Mutating a nanobody against an SRCR domain-containing protein

The target was an SRCR domain-containing protein from Episquamata, possibly a single domain of it: MGPQKLFRWMLLIHAALLQESGIVDIVMLLNGWNRCVGRLEVYYRGIWGTVCDDYFNPINAHVACNQLACGNATKVVGWAYFGQGSGNISLDDVKCTGNEPTIWDCVHAGWFNHDCGHNEDVGVICSGNISLNIYI

The starting nanobody, numbered sequentially rather than by an antibody scheme: DVQLVESGGGLVQPGGSLRLSCAASGDSITNYAMGWYRQAPGKQRELVATIYGAGGTDYADSVKGRFTISRDNAKNTVYLQMNSLRPEDTAVYYCNAVAAVPGKNRPDYWGQGTLVTVSS

Predicted starting complex, target first:
């Protein structure tokens, strides 16, 4: 079992503990050099999926980074910069205003509605725990 | 824009090896998904190998275990090491760069190609 699959498994255990009160939805960044960098994936109603890079802009990335407590977005990358995901593509045509608490609260094409392949999986680079560097 | 120049093609016997190079200029190769494609006479161009911006790689099934894509970011150059060559690997090999940017109108760029002939 690879480290990324083990990490997803641990998140699913936490989600299962909450499942008696409702559905738990999660965002992650995978295949980057830390948890604040990577391919953007969402866990929605028990289904993992990637996000298509169509119209994905820095404002969208900012919402995703804030949702993850990873500071601000520093870069958006496309064309599977962090490699192709597999399975579903959950979101496309994401258009955030910047104030949304989650990426899926932004306007989008509807869940699992897309015209994309995994060669279009979006990646996000967040600033991470930049506040620790400020104190040093 | 990025400009791509392939080199390293030639005539080689079956079982031999060649290393192709793709020198890029105008932009850093880490901003692109870099790929090697090949086209044999009378056939469609096919993807051989890809190296993504973050360094992950993918290969066509027909070349797995025999070919290795790699890059040297300091030289802005992508390589294709081709081992255990077979006559069916005979083709013109093309370097390709697809911008690793979000959106529908991402540019891509092609080299002029380098001929690899595998024959006795």
């Amino acid at each position: 079992m690879g480290p990324q699959k083990l990490f997803r498994w641990m998140l699913l255990i936490h989600a299962a503990l909450l499942q008696e009160s409702g559905i738990v939805d999660i965002v992650m960044l995978l295949n980057g050099w830390n948890r604040c960098v990577g391919r953007l994936e969402v866990y929605y109603r028990g289904i993992w999926g990637t996000v298509c890079d169509d119209y994905f802009n820095p404002i969208n990335a900012h919402v995703a980074c804030n949702q993850l407590a990873c500071g601000n977005a520093t870069k958006v990358v496309g064309w599977a910069y962090f490699g192709q995901g597999s399975g579903n593509i959950s979101l496309d045509d994401v258009k955030c205003t910047g104030n949304e608490p989650t990426i899926w609260d932004c306007v989008h094409a509807g869940w699992f509605n897309h015209d994309c392949g995994h060669n279009e999986d979006v990646g996000v680079i967040c600033s991470g725990n930049i506040s620790l560097n400020i104190y040093i | 824009d990025v400009q791509l120049v392939e080199s390293g093609g030639g005539l080689v016997q079956p079982g031999g090896s060649l290393r192709l190079s793709c020198a890029a200029s105008g932009d850093s190769i880490t901003n692109y998904a870099m790929g090697w494609y090949r086209q044999a006479p009378g056939k469609q161009r096919e993807l051989v190998a890809t190296i993504y911006g973050a360094g992950g790689t993918d290969y066509a099934d027909s070349v797995k275990g025999r070919f290795t894509i790699s890059r040297d970011n300091a030289k802005n150059t992508v390589y294709l090491q081709m081992n255990s060559l077979r006559p069916e690997d005979t083709a013109v090999y093309y370097c390709n760069a697809v911008a690793a940017v979000p959106g529908k109108n991402r540019p891509d760029y092609w080299g002029q190609g380098t001929l690899v002939t595998v024959s006795s």

All structures and effects on binding here were computed, so they are plausible estimates rather than measurements.

The first candidate was V101N/G103T, and predicted binding dropped sharply. In CDR3, V101 had only brushed the target's D53, G78 and W79, while G103 had made a backbone hydrogen bond with that aspartate. The variant had no reliable pose. A branched threonine may have strained the loop, but neither mutation was tested alone.

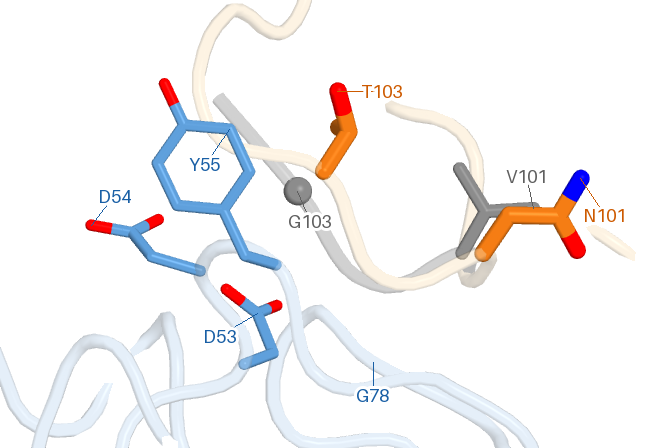
G103T and V101N near target D53, D54, Y55 and G78, with old side chains gray, new ones orange and target residues blue. In every panel, a dashed line is a polar contact in that particular model; the text goes by what most predictions agree on, which may be fewer bonds.

The Y52R/V98I variant's modelled grip was tighter than before, and it became the working design. In CDR2, Y52 had rested against the target's A80 and G83 and hydrogen-bonded to its Q84. Arginine kept the A80 contact and bonded to the backbone of target W79 instead. In CDR3, I98 lay against W79 as valine had. Either the new bond or the larger hydrophobic side chain could have helped.

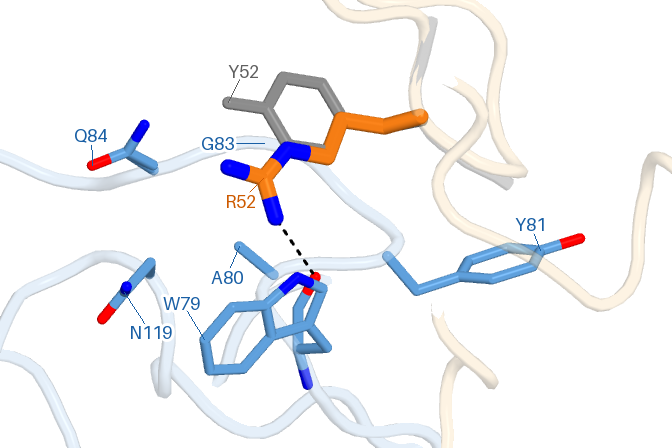
Y52R beside target W79, A80, Y81, G83, Q84 and N119.

G103R was predicted to engage the target about as strongly as the working design did, and was not kept. Glycine's backbone bonding to target D53 disappeared, and arginine only grazed D53, D54 and Y55. It formed no salt bridge with these acids, and the lost bonding was apparently dispensable.

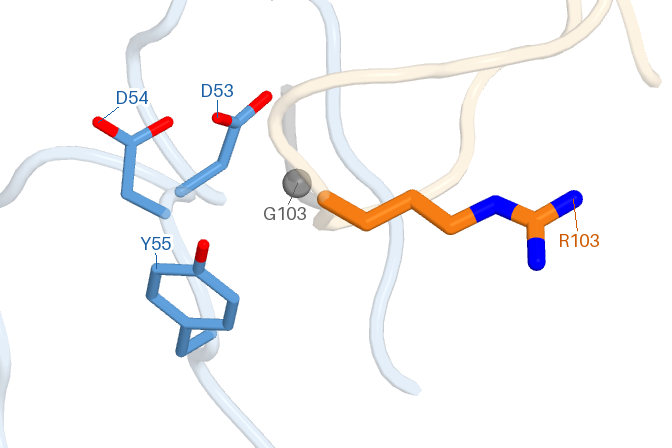
G103R beside target D53, D54 and Y55.

With G56S/T57I/G103R, computed binding rose, and all three mutations entered the working design. Neither CDR2 position had touched the target steadily. Now S56 brushed target G83, while I57 stayed clear. R103 again traded backbone bonding for glancing contact with the target's D53 and D54. Since G103R alone had been neutral, the CDR2 changes probably mattered, though the contacts did not explain the gain.

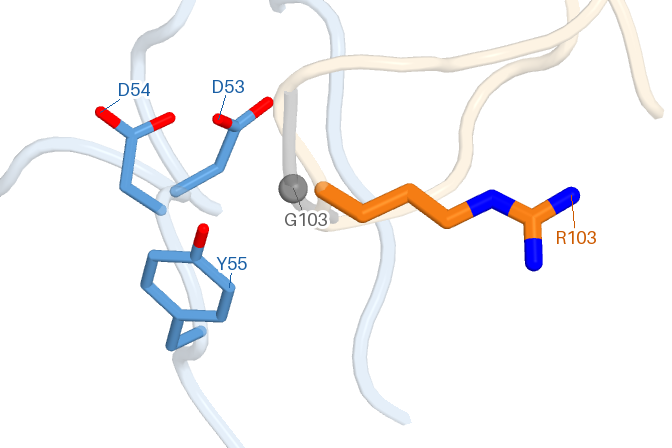
G103R near target D53, D54 and Y55.

The R52H/A100G/P102I variant's predicted grip was far looser, with no dependable pose. The mutations removed the arginine bonded to target W79, the alanine methyl against target Y81, and the proline against target D53 and V76. Adding glycine while removing proline may also have made CDR3 too flexible, but the effects could not be separated.

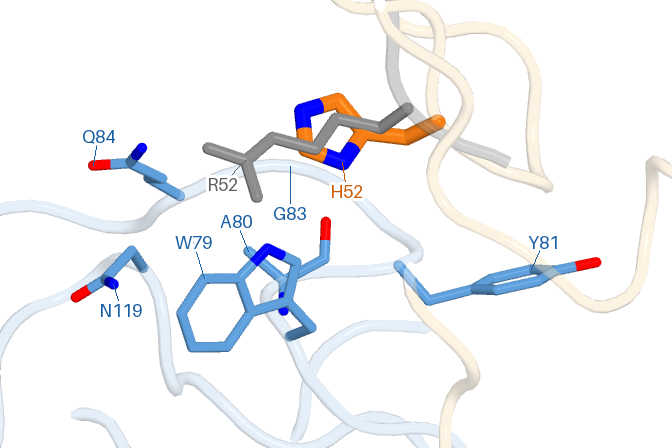
R52H beside target W79, A80, Y81, G83, Q84 and N119.

I98R/A100P/P102I engaged the target far less strongly than the working design in the model, and could not be placed with confidence. Arginine put a charge where I98 had covered target W79. Proline, lacking an amide hydrogen, could have broken A100's backbone bond with target G78, and P102's ring was again removed. Any of these might have been responsible.

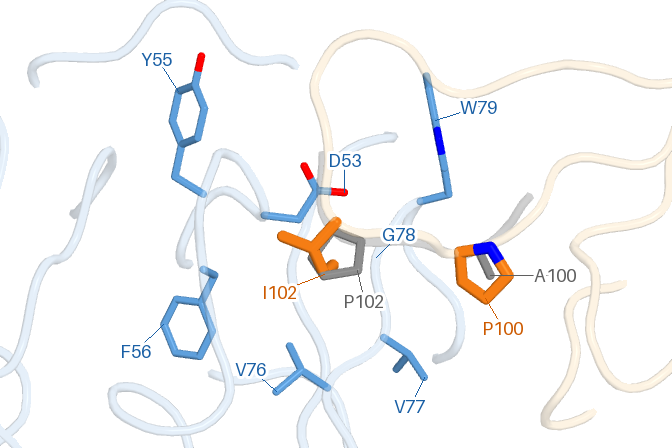
P102I and A100P near target D53, Y55, F56, V76, V77, G78 and W79.

G53F was tried next, and predicted binding fell steeply. This CDR2 glycine had scarcely met target Y81, whereas phenylalanine pressed against both W79 and Y81. The binder's K104 also gained contact with target Y55, and its R106 a salt bridge with target E120. However, binder R52 left target A80, and binder A54 lost its backbone bond and packing with Y81. The ring seemed to push CDR2 out of position, costing more than the new contacts repaid.

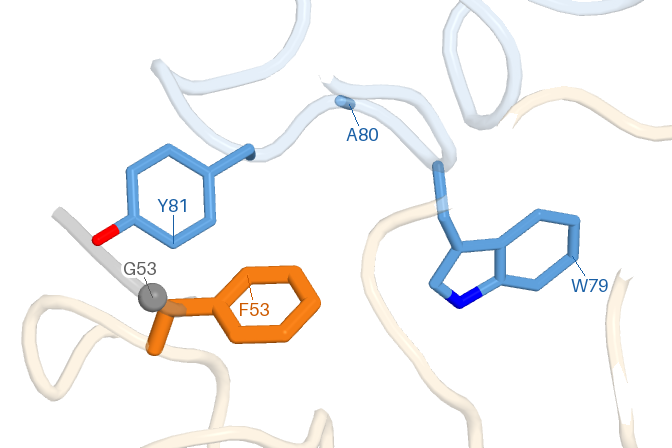
G53F beside target W79, A80 and Y81.

The P102H variant's computed grip was much looser than before. Proline had sat against the target's D53 and V76. Histidine kept V76 and exchanged D53 for F56, while binder R106 gained a salt bridge with target E120. The contacts alone did not account for so large a loss; proline's rigid ring may have been holding CDR3 in shape.

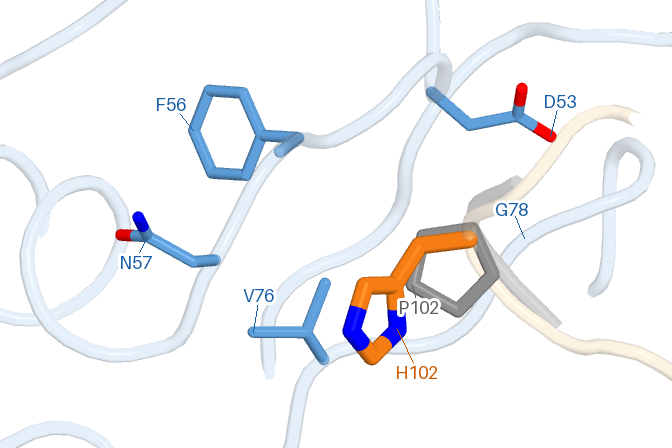
P102H beside target D53, F56, N57, V76 and G78.

R52W/R106Y was expected to bind far less strongly than the working design, and gave no trustworthy pose. R52 had bonded to the backbone of target W79. In CDR3, R106 had lain against that tryptophan and formed a salt bridge with target D53, which tyrosine cannot do. This candidate alone could not show which replacement did the damage.

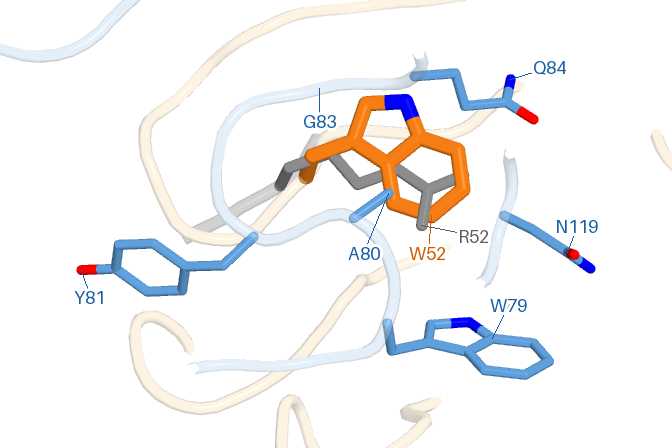
R52W beside target W79, A80, Y81, G83, Q84 and N119.

With T30L, modelled binding held about steady, and the mutation was not carried forward. Threonine and leucine at this CDR1 position both just skimmed target Y81, which suggested that it lay too near the rim for extra hydrophobic surface to help.

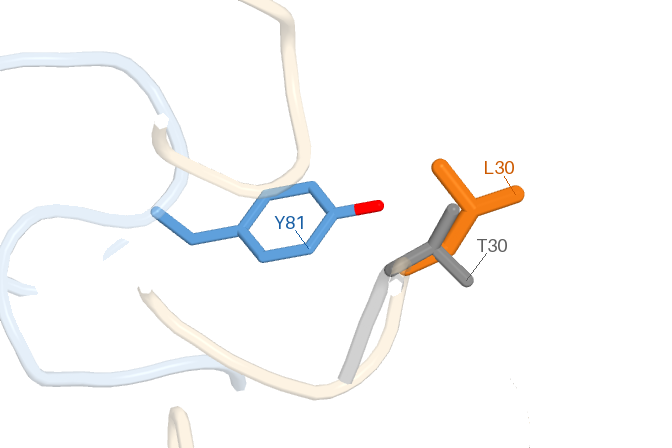
T30L beside target Y81.

The A54D/K104H variant's predicted grip was far weaker, and its pose was uncertain. The binder's A54 had bonded to the backbone of target Y81 and nestled against Y81 and F82, probably a poor setting for a carboxylate. Binder K104 had formed salt bridges with the target's D54 and D115, which a shorter, mostly neutral histidine was unlikely to maintain.

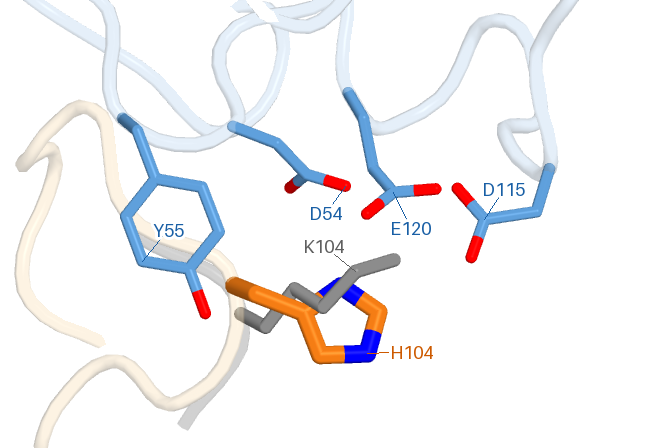
K104H beside target D54, Y55, D115 and E120.

R52D engaged the target much less strongly than the working design in the prediction, with no settled pose. Aspartate was probably too short to replace arginine's contacts with target W79 and A80, and its charged side chain could not donate a hydrogen bond.

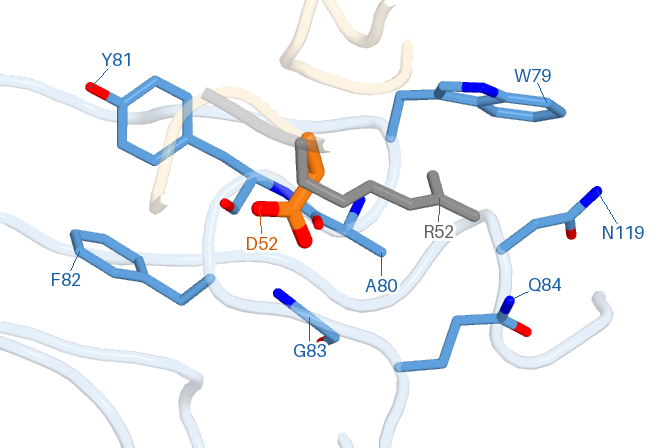
R52D, laid onto the earlier design's pose, beside target W79, A80, Y81, F82, G83, Q84 and N119.

With A54G/K104H, computed binding dropped. Glycine kept the backbone bond with target Y81 but lost alanine's packing against Y81 and F82. Histidine gave up lysine's salt bridges and only brushed the target's D54 and Y55. The loss was milder than with A54D/K104H, suggesting that aspartate at binder position 54 had added harm of its own.

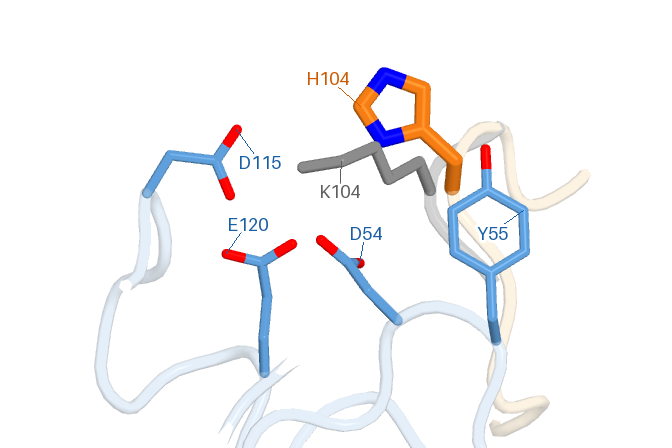
K104H near target D54, Y55, D115 and E120.

The R52W variant's modelled grip was tighter than before, and it became the working design. Tryptophan gave up arginine's hydrogen bond but spread across the target's W79, A80, G83, Q84 and N119. Binder S56 gained a hydrogen bond to target N31, and binder D58 one to target Q84. The broad ring appeared to seat CDR2 more fully. This result also pointed to R106Y as the cause of the earlier loss with R52W/R106Y.

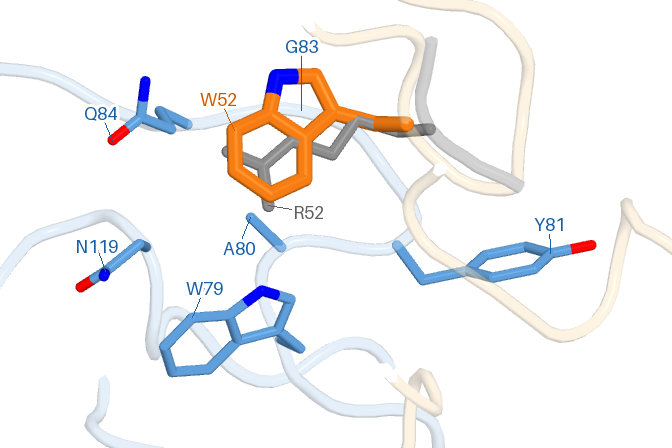
R52W near target W79, A80, Y81, G83, Q84 and N119.

W52I was predicted to bind far less strongly than the working design, and no convincing pose emerged. Isoleucine is hydrophobic too, but presumably could not span the target surface from W79 to N119 as tryptophan had. Size and reach seemed to matter more than hydrophobicity alone.

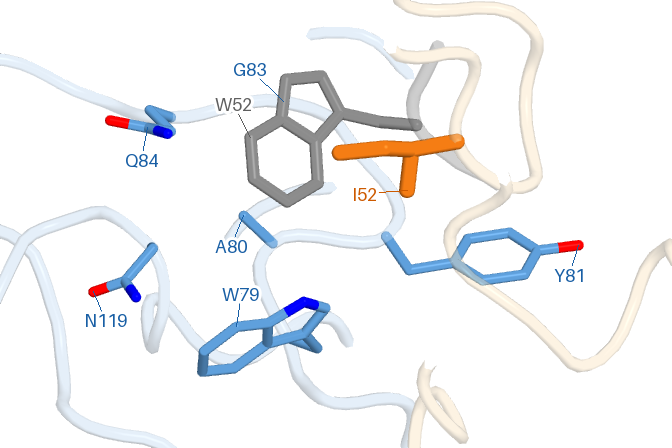
W52I beside target W79, A80, Y81, G83, Q84 and N119.

The best design overall carried Y52W/G56S/T57I/V98I/G103R, had a confidently modelled interface, and was predicted to bind far better than the start: DVQLVESGGGLVQPGGSLRLSCAASGDSITNYAMGWYRQAPGKQRELVATIWGAGSIDYADSVKGRFTISRDNAKNTVYLQMNSLRPEDTAVYYCNAIAAVPRKNRPDYWGQGTLVTVSS

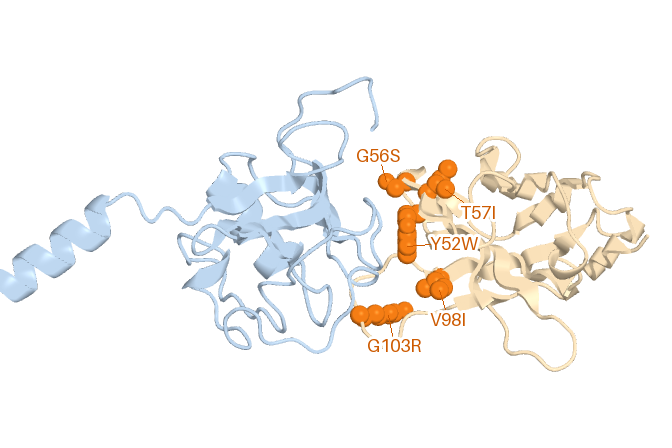
The final complex, with the target pale blue, the binder pale orange and side chains differing from the start as orange spheres.

The predictions favored a binder that covered the target's G78 to Q84 loop while pairing with its nearby acids. In CDR2, that meant a large side chain at 52, best of all tryptophan, followed by glycine at 53 and alanine at 54, close against target Y81 and F82. The binder's polar S56 and D58 added hydrogen bonds at the edge.

In CDR3, the favored arrangement had hydrophobic I98 on target W79, A100 bonded to the backbone of target G78, and P102 against target D53 and V76. Positive charges completed it, with K104 meeting the target's D54 and D115 and R106 its D53. The evidence for positions 98, 100, 104 and 106 came from combined mutations, while the single changes at 30 and 103 made little difference. The predictions argued against shorter or acidic side chains at binder position 52, bulk at 53, an acid at 54, and replacing P102, K104 or R106.